# Mutating a nanobody against a Chromatiales GIY-YIG nuclease

The target is a GIY-YIG nuclease family protein from Chromatiales.

Target sequence: MRSDASYPATHISYQLHIRINKDIRIVAGALGSCNFVAGNYVYTGSARRNLAARIQRHLSDHKKLRWHIDYLLAHPAVEIVEVETSAIPECQWNKTLSGTVPCSGFGASDCRRHCGSHLKKV

Starting nanobody, numbered sequentially rather than by an antibody scheme: QWQLVESGGGLVQAGGSLRLSCTASGFSESIPKMGWYRQTAGNEREWVAFISGYGVTDYADSVEGRFTISRDNAKNTVYLQMNSLKPEDTAVYYCAAVVRPPGSYRTSRYWGQGTPVTVSS

A model of the two together, with the target as the first chain:
Amino acid sequence: MRSDASYPATHISYQLHIRINKDIRIVAGALGSCNFVAGNYVYTGSARRNLAARIQRHLSDHKKLRWHIDYLLAHPAVEIVEVETSAIPECQWNKTLSGTVPCSGFGASDCRRHCGSHLKKV
Amino acid sequence: QWQLVESGGGLVQAGGSLRLSCTASGFSESIPKMGWYRQTAGNEREWVAFISGYGVTDYADSVEGRFTISRDNAKNTVYLQMNSLKPEDTAVYYCAAVVRPPGSYRTSRYWGQGTPVTVSS
Repeated sequence: MRSDASYPATHISYQLHIRINKDIRIVAGALGSCNFVAGNYVYTGSARRNLAARIQRHLSDHKKLRWHIDYLLAHPAVEIVEVETSAIPECQWNKTLSGTVPCSGFGASDCRRHCGSHLKKV
Repeated sequence: QWQLVESGGGLVQAGGSLRLSCTASGFSESIPKMGWYRQTAGNEREWVAFISGYGVTDYADSVEGRFTISRDNAKNTVYLQMNSLKPEDTAVYYCAAVVRPPGSYRTSRYWGQGTPVTVSS
């Protein structure tokens, strides 16, 4: 983790802006196979404790693959191009994105608001 | 300073093989995502093959089955074995690395100088 990275204390949510450089197919754990058309995507997540460490974990190339997003980020055609943070709760912030859902249930296993997906193609 | 140095290009007959190498220097960590693009005159660079830090590979449809990408982390080197070459594979091949620079949360793409490959019929 970068020791000098800091975020406002009120920020609990983040968005990873992701570029996928070609059409790809990944196996995302129990979700099975998901197809992604080349383009730009936004993944919305949260961490109430240690937001910086959560973001740094997503940026890392040396982690155990556990979450849906981990399998996507491990693919060679996929890169994070920007990170944003917010005080807006994860599900609320995700709903502000206008976009399509490439893989139903992706990143939403803990969602109680029935968002369908926390990864959208924009 | 980060540098990518390609080698292995040249002239080859159709049906032949070449092996491209790309050595990364100046990186303090293991090589993240690396691979090749190629470019013909008047066109944008075409994604060819990439390998991630986890060893996951993918290829453009036009080369799948003929090209194989691999890496040797001890040498910070990525290899592209190009078999069954066709005249359509003629291009300048550019090594690329997707790297997170110090002090940034964003990744950036760095390019080698390019190595020309010509496949004659």

All structures and binding changes here are computed predictions, not lab measurements.

## CDR2 and the surrounding loops

The first variant, S30T+F50I+Y59F+G103L, is predicted to bind much more weakly than the starting nanobody. In the original CDR2, F50 rests against target P76 and the backbone of Y59 hydrogen-bonds to target K22, while binder S30 and G103 only graze the target. The variant has no reliable pose, so its contacts are unknown. Losing an aromatic face against proline could be costly, but the mutations cannot be judged separately.

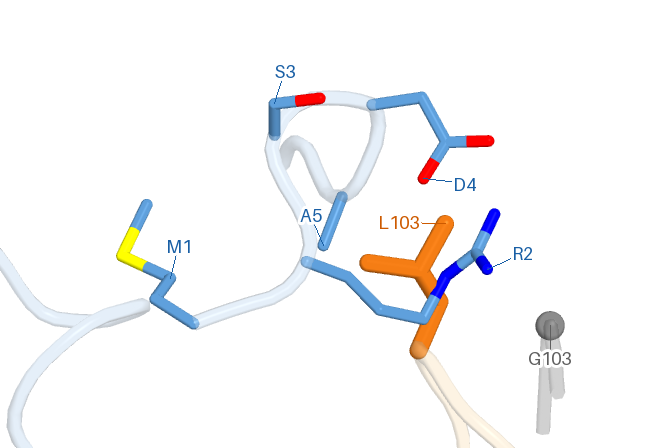
G103L laid onto the earlier pose near target R2, S3 and D4, with the old side chain gray, the new one orange and target residues blue. Throughout, dashed lines are the polar contacts of just the one model drawn; the text goes by what most predictions agree on, which may be fewer bonds.

Y54G on its own is predicted to diminish binding. This CDR2 tyrosine lies against target D61, L65 and A74 and hydrogen-bonds to the D61 backbone. The glycine variant cannot be placed with confidence, probably because it removes a ring that spans separate stretches of the target chain.

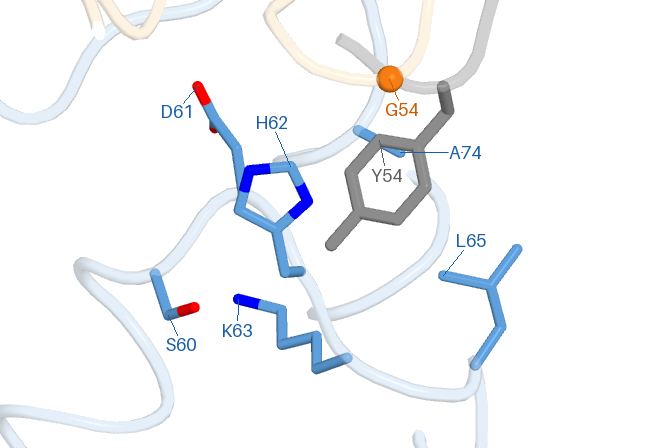
Y54G beside target D61, K63, L65 and A74.

With T57A+G103T+Y105N+R109N, predicted affinity decreases. Binder T57 and G103 are marginal contacts, but in CDR3, Y105 covers target A5, L59 and V83, and R109 forms a salt bridge with target E79. Asparagine offers neither a broad nonpolar surface nor a positive charge, so either replacement could matter, though there is no dependable pose to check.

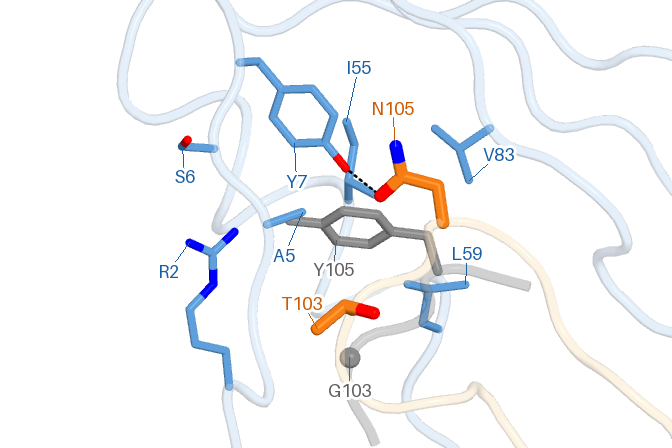
Y105N and G103T near target R2, A5, L59 and V83.

## Around target E79 and H75

R109D is predicted to diminish binding sharply. It puts a short, negative side chain where the binder's arginine pairs with the negative target E79. The new arrangement is uncertain, but a lost salt bridge, perhaps compounded by repulsion, is the natural explanation.

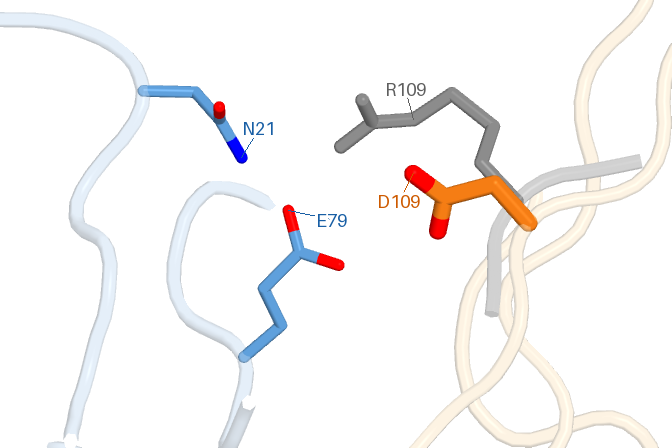
R109D laid onto the earlier pose, with target N21 and E79.

The CDR3 mutation V98H is predicted to bind far more weakly. Valine sits against the same target E79, and the histidine variant yields no trustworthy pose. Histidine can partner a carboxylate in principle, so the result suggests that its larger, polar ring fits this spot poorly.

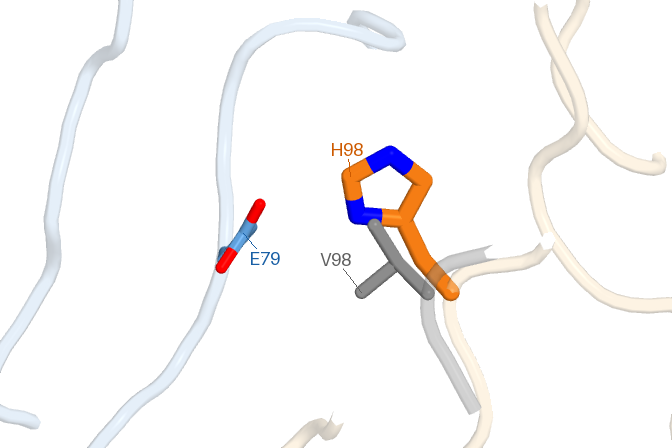
V98H next to target E79.

Combining I51N+Y54N+T57Y+D58R in CDR2 decreases predicted affinity greatly. Binder I51 and T57 only brush target P76, whereas Y54 supplies the ring against target L65 and A74, and D58 forms a salt bridge with target K22 and a hydrogen bond to H75. The variant's placement is unresolved. Removing the ring and facing a lysine with an arginine are both plausible causes.

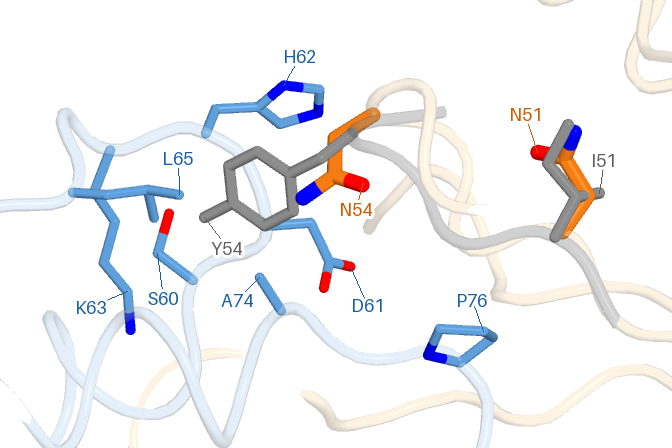
Y54N and I51N laid onto the earlier pose, near target D61, L65, A74 and P76.

## CDR3 along the target strand

T107K is predicted to weaken binding. The binder's threonine hydrogen-bonds to the backbone of target I80, in the strand that continues to V83. Lysine carries its polar group much farther from the main chain and may be unable to replace that close contact, although no firm pose shows where it goes.

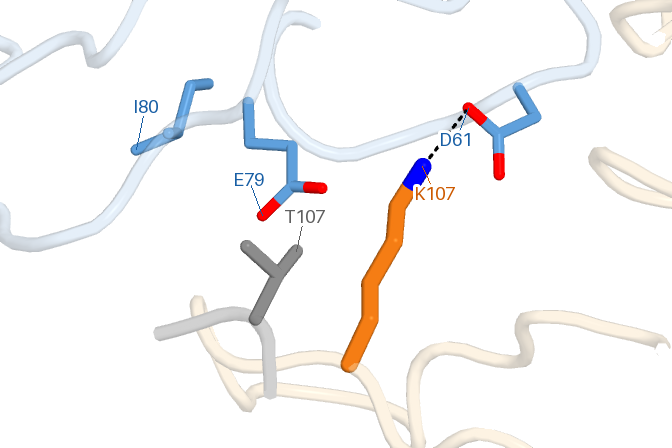
T107K with target D61, E79 and I80.

Y105V is predicted to boost binding, and this variant replaces the starting nanobody as the working design. Valine keeps the tyrosine's contacts with target L59 and V83 and gives up the one with A5. A compact hydrophobic side chain appears sufficient for this nonpolar patch, but the contacts alone do not explain why it does better.

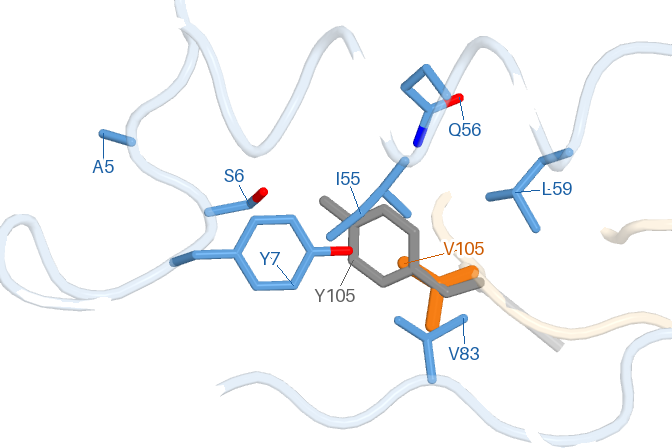
Y105V among target A5, L59 and V83.

## The target loops around D61 and P76

Adding Y54V to the working design brings a large decrease in predicted affinity. Here the binder's tyrosine contacts target D61, L65 and A74 and hydrogen-bonds to the backbones of D61 and K63. No convincing pose emerges with valine. Hydrophobicity alone seems insufficient at position 54, where a short, branched side chain lacks the reach and flat face of a ring.

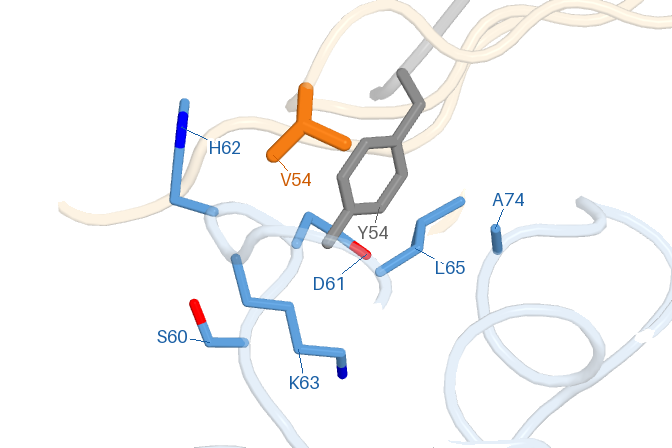
Y54V beside target D61, K63, L65 and A74.

The pair K33M+F50W is predicted to bind much more weakly. In CDR1, K33 donates hydrogen bonds to the backbone of target L73, H75 and V78, and both it and binder F50 lean on target P76. Methionine has a similar length but cannot donate those bonds, while tryptophan adds bulk nearby. With no reliable pose, this variant alone cannot separate the effects.

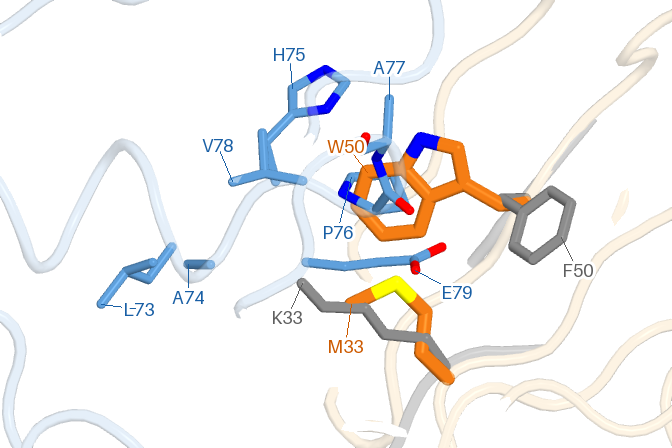
K33M and F50W laid onto the earlier pose, along target L73 to E79.

With F50W+G53S, predicted affinity increases, and both mutations join Y105V in the working design. W50 stays on target P76, and S53 hydrogen-bonds to the backbone of target D61, where glycine has no lasting contact. The pose also shifts: binder S30 gains a hydrogen bond to target D61, and binder Y54 gains one to the H62 backbone. Binder K33 trades its bonds to target L73, H75 and V78 for the P76 backbone.

Closer engagement of the D61 loop may explain the gain, though neither mutation can take sole credit. Since tryptophan is accommodated here, K33M becomes the likelier problem in the previous variant.

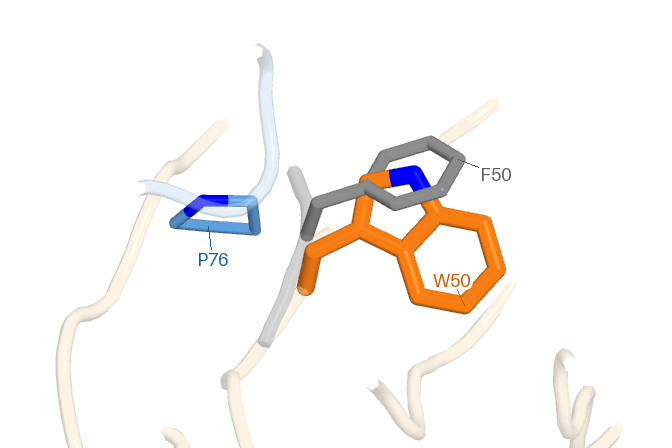
F50W against target P76.

K33Y+G103Y is predicted to diminish binding severely. In the shifted pose, binder K33 hydrogen-bonds to the target P76 backbone and forms a salt bridge with E79, while the backbone of binder G103 bonds to target Q56. The variant cannot be positioned reliably. Tyrosine removes the charge at 33 and may restrict the CDR3 loop at 103, and either could account for the loss.

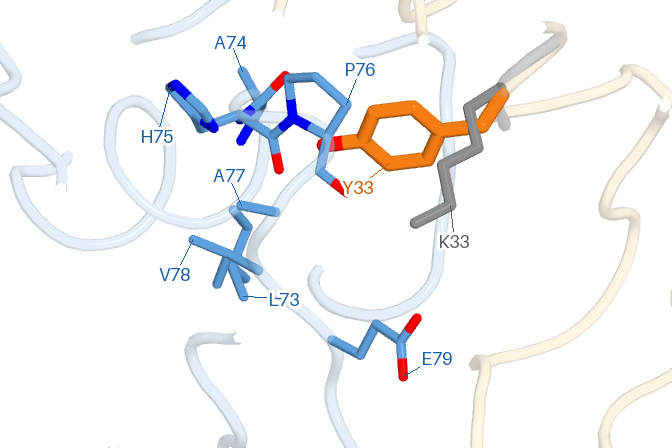
K33Y laid onto the earlier pose, near target H75, P76 and E79.

The W50F+S104D variant is predicted to bind more weakly. The restored phenylalanine still meets target P76, and binder residue 104 remains peripheral, skimming target S3 instead of Q56 and L59. Elsewhere, binder K33 leaves the P76 backbone for its original partners, and V105 loses contact with target I80 and V81. This hints that the larger ring at 50 supports the shifted pose, although S104D may contribute.

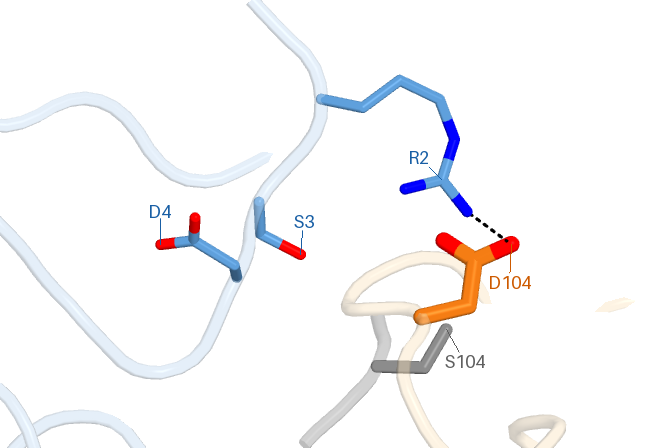
S104D near target R2, S3 and D4.

For S30D+Y54K+D58E+S104M, predicted affinity decreases steeply. Binder S30 hydrogen-bonds to target D61, so aspartate there would bring like charges together. Y54K removes the ring lying against target K63 and L65, and D58E lengthens the side chain paired with target K22, while S104 has little contact to lose. Several causes are possible, and no credible pose distinguishes them.

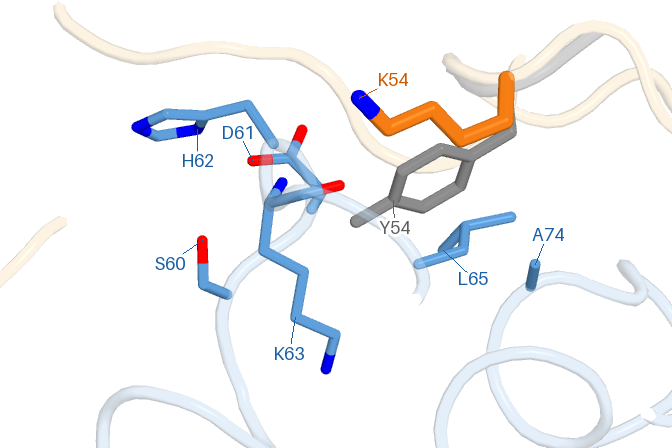
Y54K laid onto the earlier pose, beside target D61, K63 and L65.

S53N+T57A is predicted to diminish binding greatly. Asparagine keeps the serine's hydrogen bond to the target D61 backbone and adds packing against that residue. Alanine loses the threonine's faint contact with target H75 and P76, and binder V105 slips off target V81. These modest changes do not explain so large a drop.

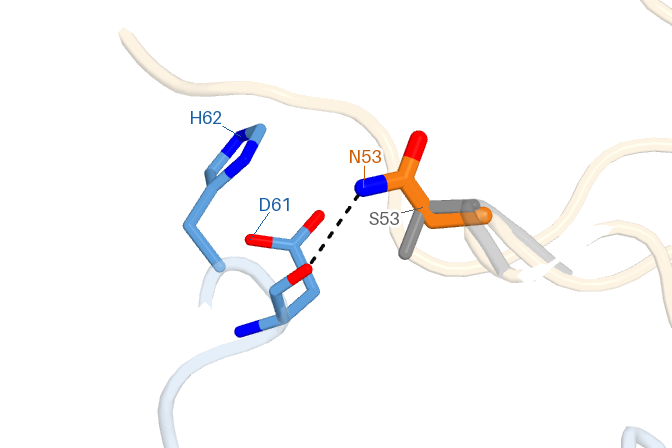
S53N next to target D61 and H62.

## CDR2 and the tip of CDR3

The variant Y54F+P102H+S104D+V105Y is predicted to bind more tightly and becomes the working design. F54 retains the packing against target D61, K63, L65 and A74 without the tyrosine's hydrogen bonds, suggesting that the ring matters more than the hydroxyl. Back at 105, tyrosine lies along target V81, E82 and V83, whereas valine contacts L59, I80, V81 and V83.

Binder H102 makes no persistent contact, D104 stays at the margin, and S30 gains packing against target D61. The aromatic cover over the strand may help, but no mutation is isolated here.

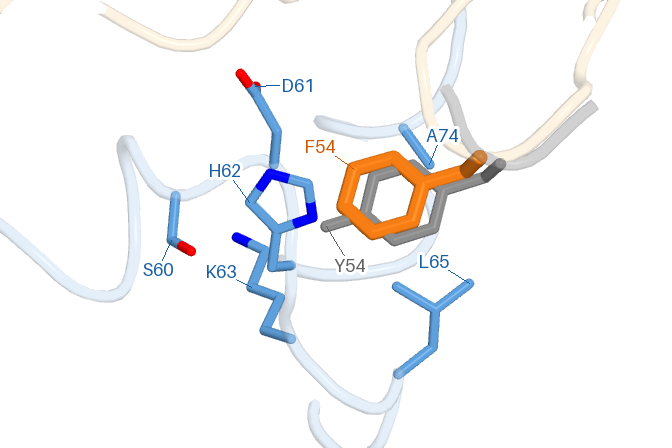
Y54F among target D61, K63, L65 and A74.

W50M+S53R+T57E+Y105K produces a large decrease in predicted affinity. It removes the binder's rings from target P76 and from the V81 to V83 strand, puts a bulky arginine where serine fits against target D61, and adds a charge at the peripheral position 57. The resulting pose is uncertain, so lost packing and crowding remain only possible explanations.

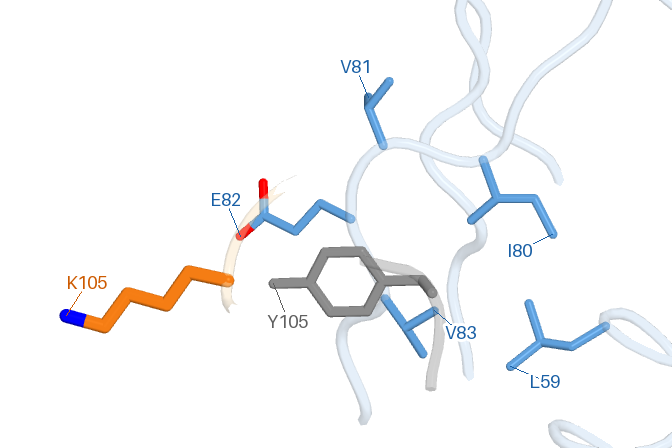
Y105K laid onto the earlier pose, by target V81, E82 and V83.

Y105T alone is predicted to bind far more weakly. It takes away the ring covering target V81, E82 and V83 and leaves no dependable pose. Threonine resembles valine in shape, and valine does well here earlier, so size is unlikely to be the whole story. The polar hydroxyl may suit this patch poorly, or the intervening mutations may have made the ring more important.

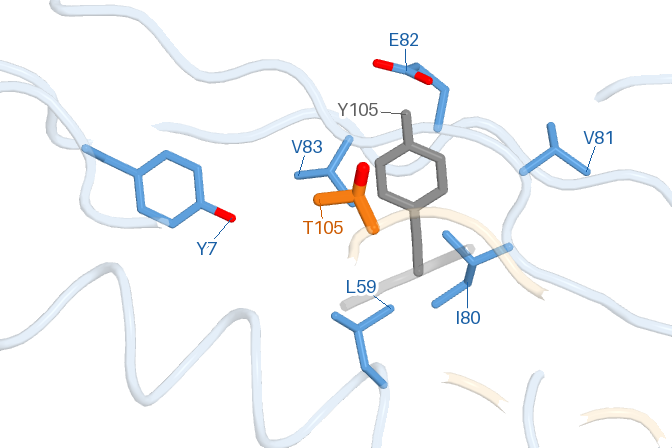
Y105T with target L59, V81, E82 and V83.

## The whole interface

The best design overall carries F50W+G53S+Y54F+P102H+S104D, with position 105 back at its original tyrosine. It has a confidently modelled interface and is predicted to bind much more tightly than the starting nanobody.

Final sequence: QWQLVESGGGLVQAGGSLRLSCTASGFSESIPKMGWYRQTAGNEREWVAWISSFGVTDYADSVEGRFTISRDNAKNTVYLQMNSLKPEDTAVYYCAAVVRPHGDYRTSRYWGQGTPVTVSS

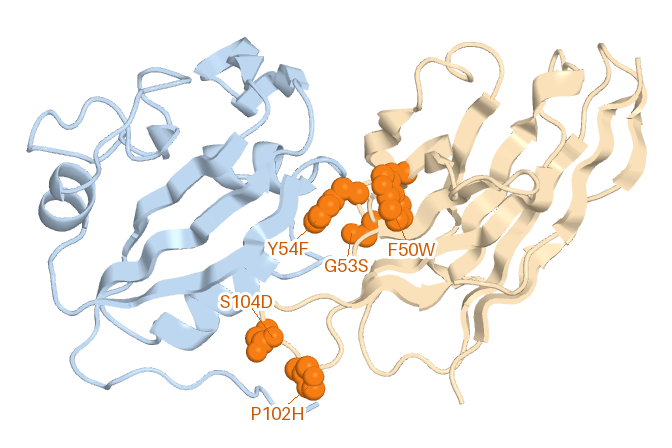
The final complex, with the target pale blue, the binder pale orange and side chains that differ from the start as orange spheres.

The predictions favor a binder that holds the target's D61 and P76 loops with CDR1 and CDR2 while laying CDR3 along the strand. In CDR2, that means an aromatic residue at 50 against target P76, tryptophan in the best design, and phenylalanine or tyrosine at 54 across target D61, K63, L65 and A74. In CDR3, position 105 favors a nonpolar surface near target V83, from tyrosine or valine depending on the surrounding sequence.

Around these, the favored design uses small polar side chains: binder S30 and S53 hydrogen-bond to target D61, and S52 to the target A74 backbone. It also keeps binder K33 at the target P76 backbone, D58 opposite target K22, R100 against target L59, and G103 bonding through its backbone to target Q56. Binder H102 and D104 have no demonstrated role of their own.

The clearest things to avoid, because single mutations diminish predicted binding, are glycine or valine at 54 and threonine at 105. The same holds in the starting design for histidine at 98, lysine at 107 and aspartate at 109, although those positions are not among the final interface's main contacts. Combined mutations argue more tentatively against replacing K33, enlarging S53, or placing like charges opposite target K22 and D61.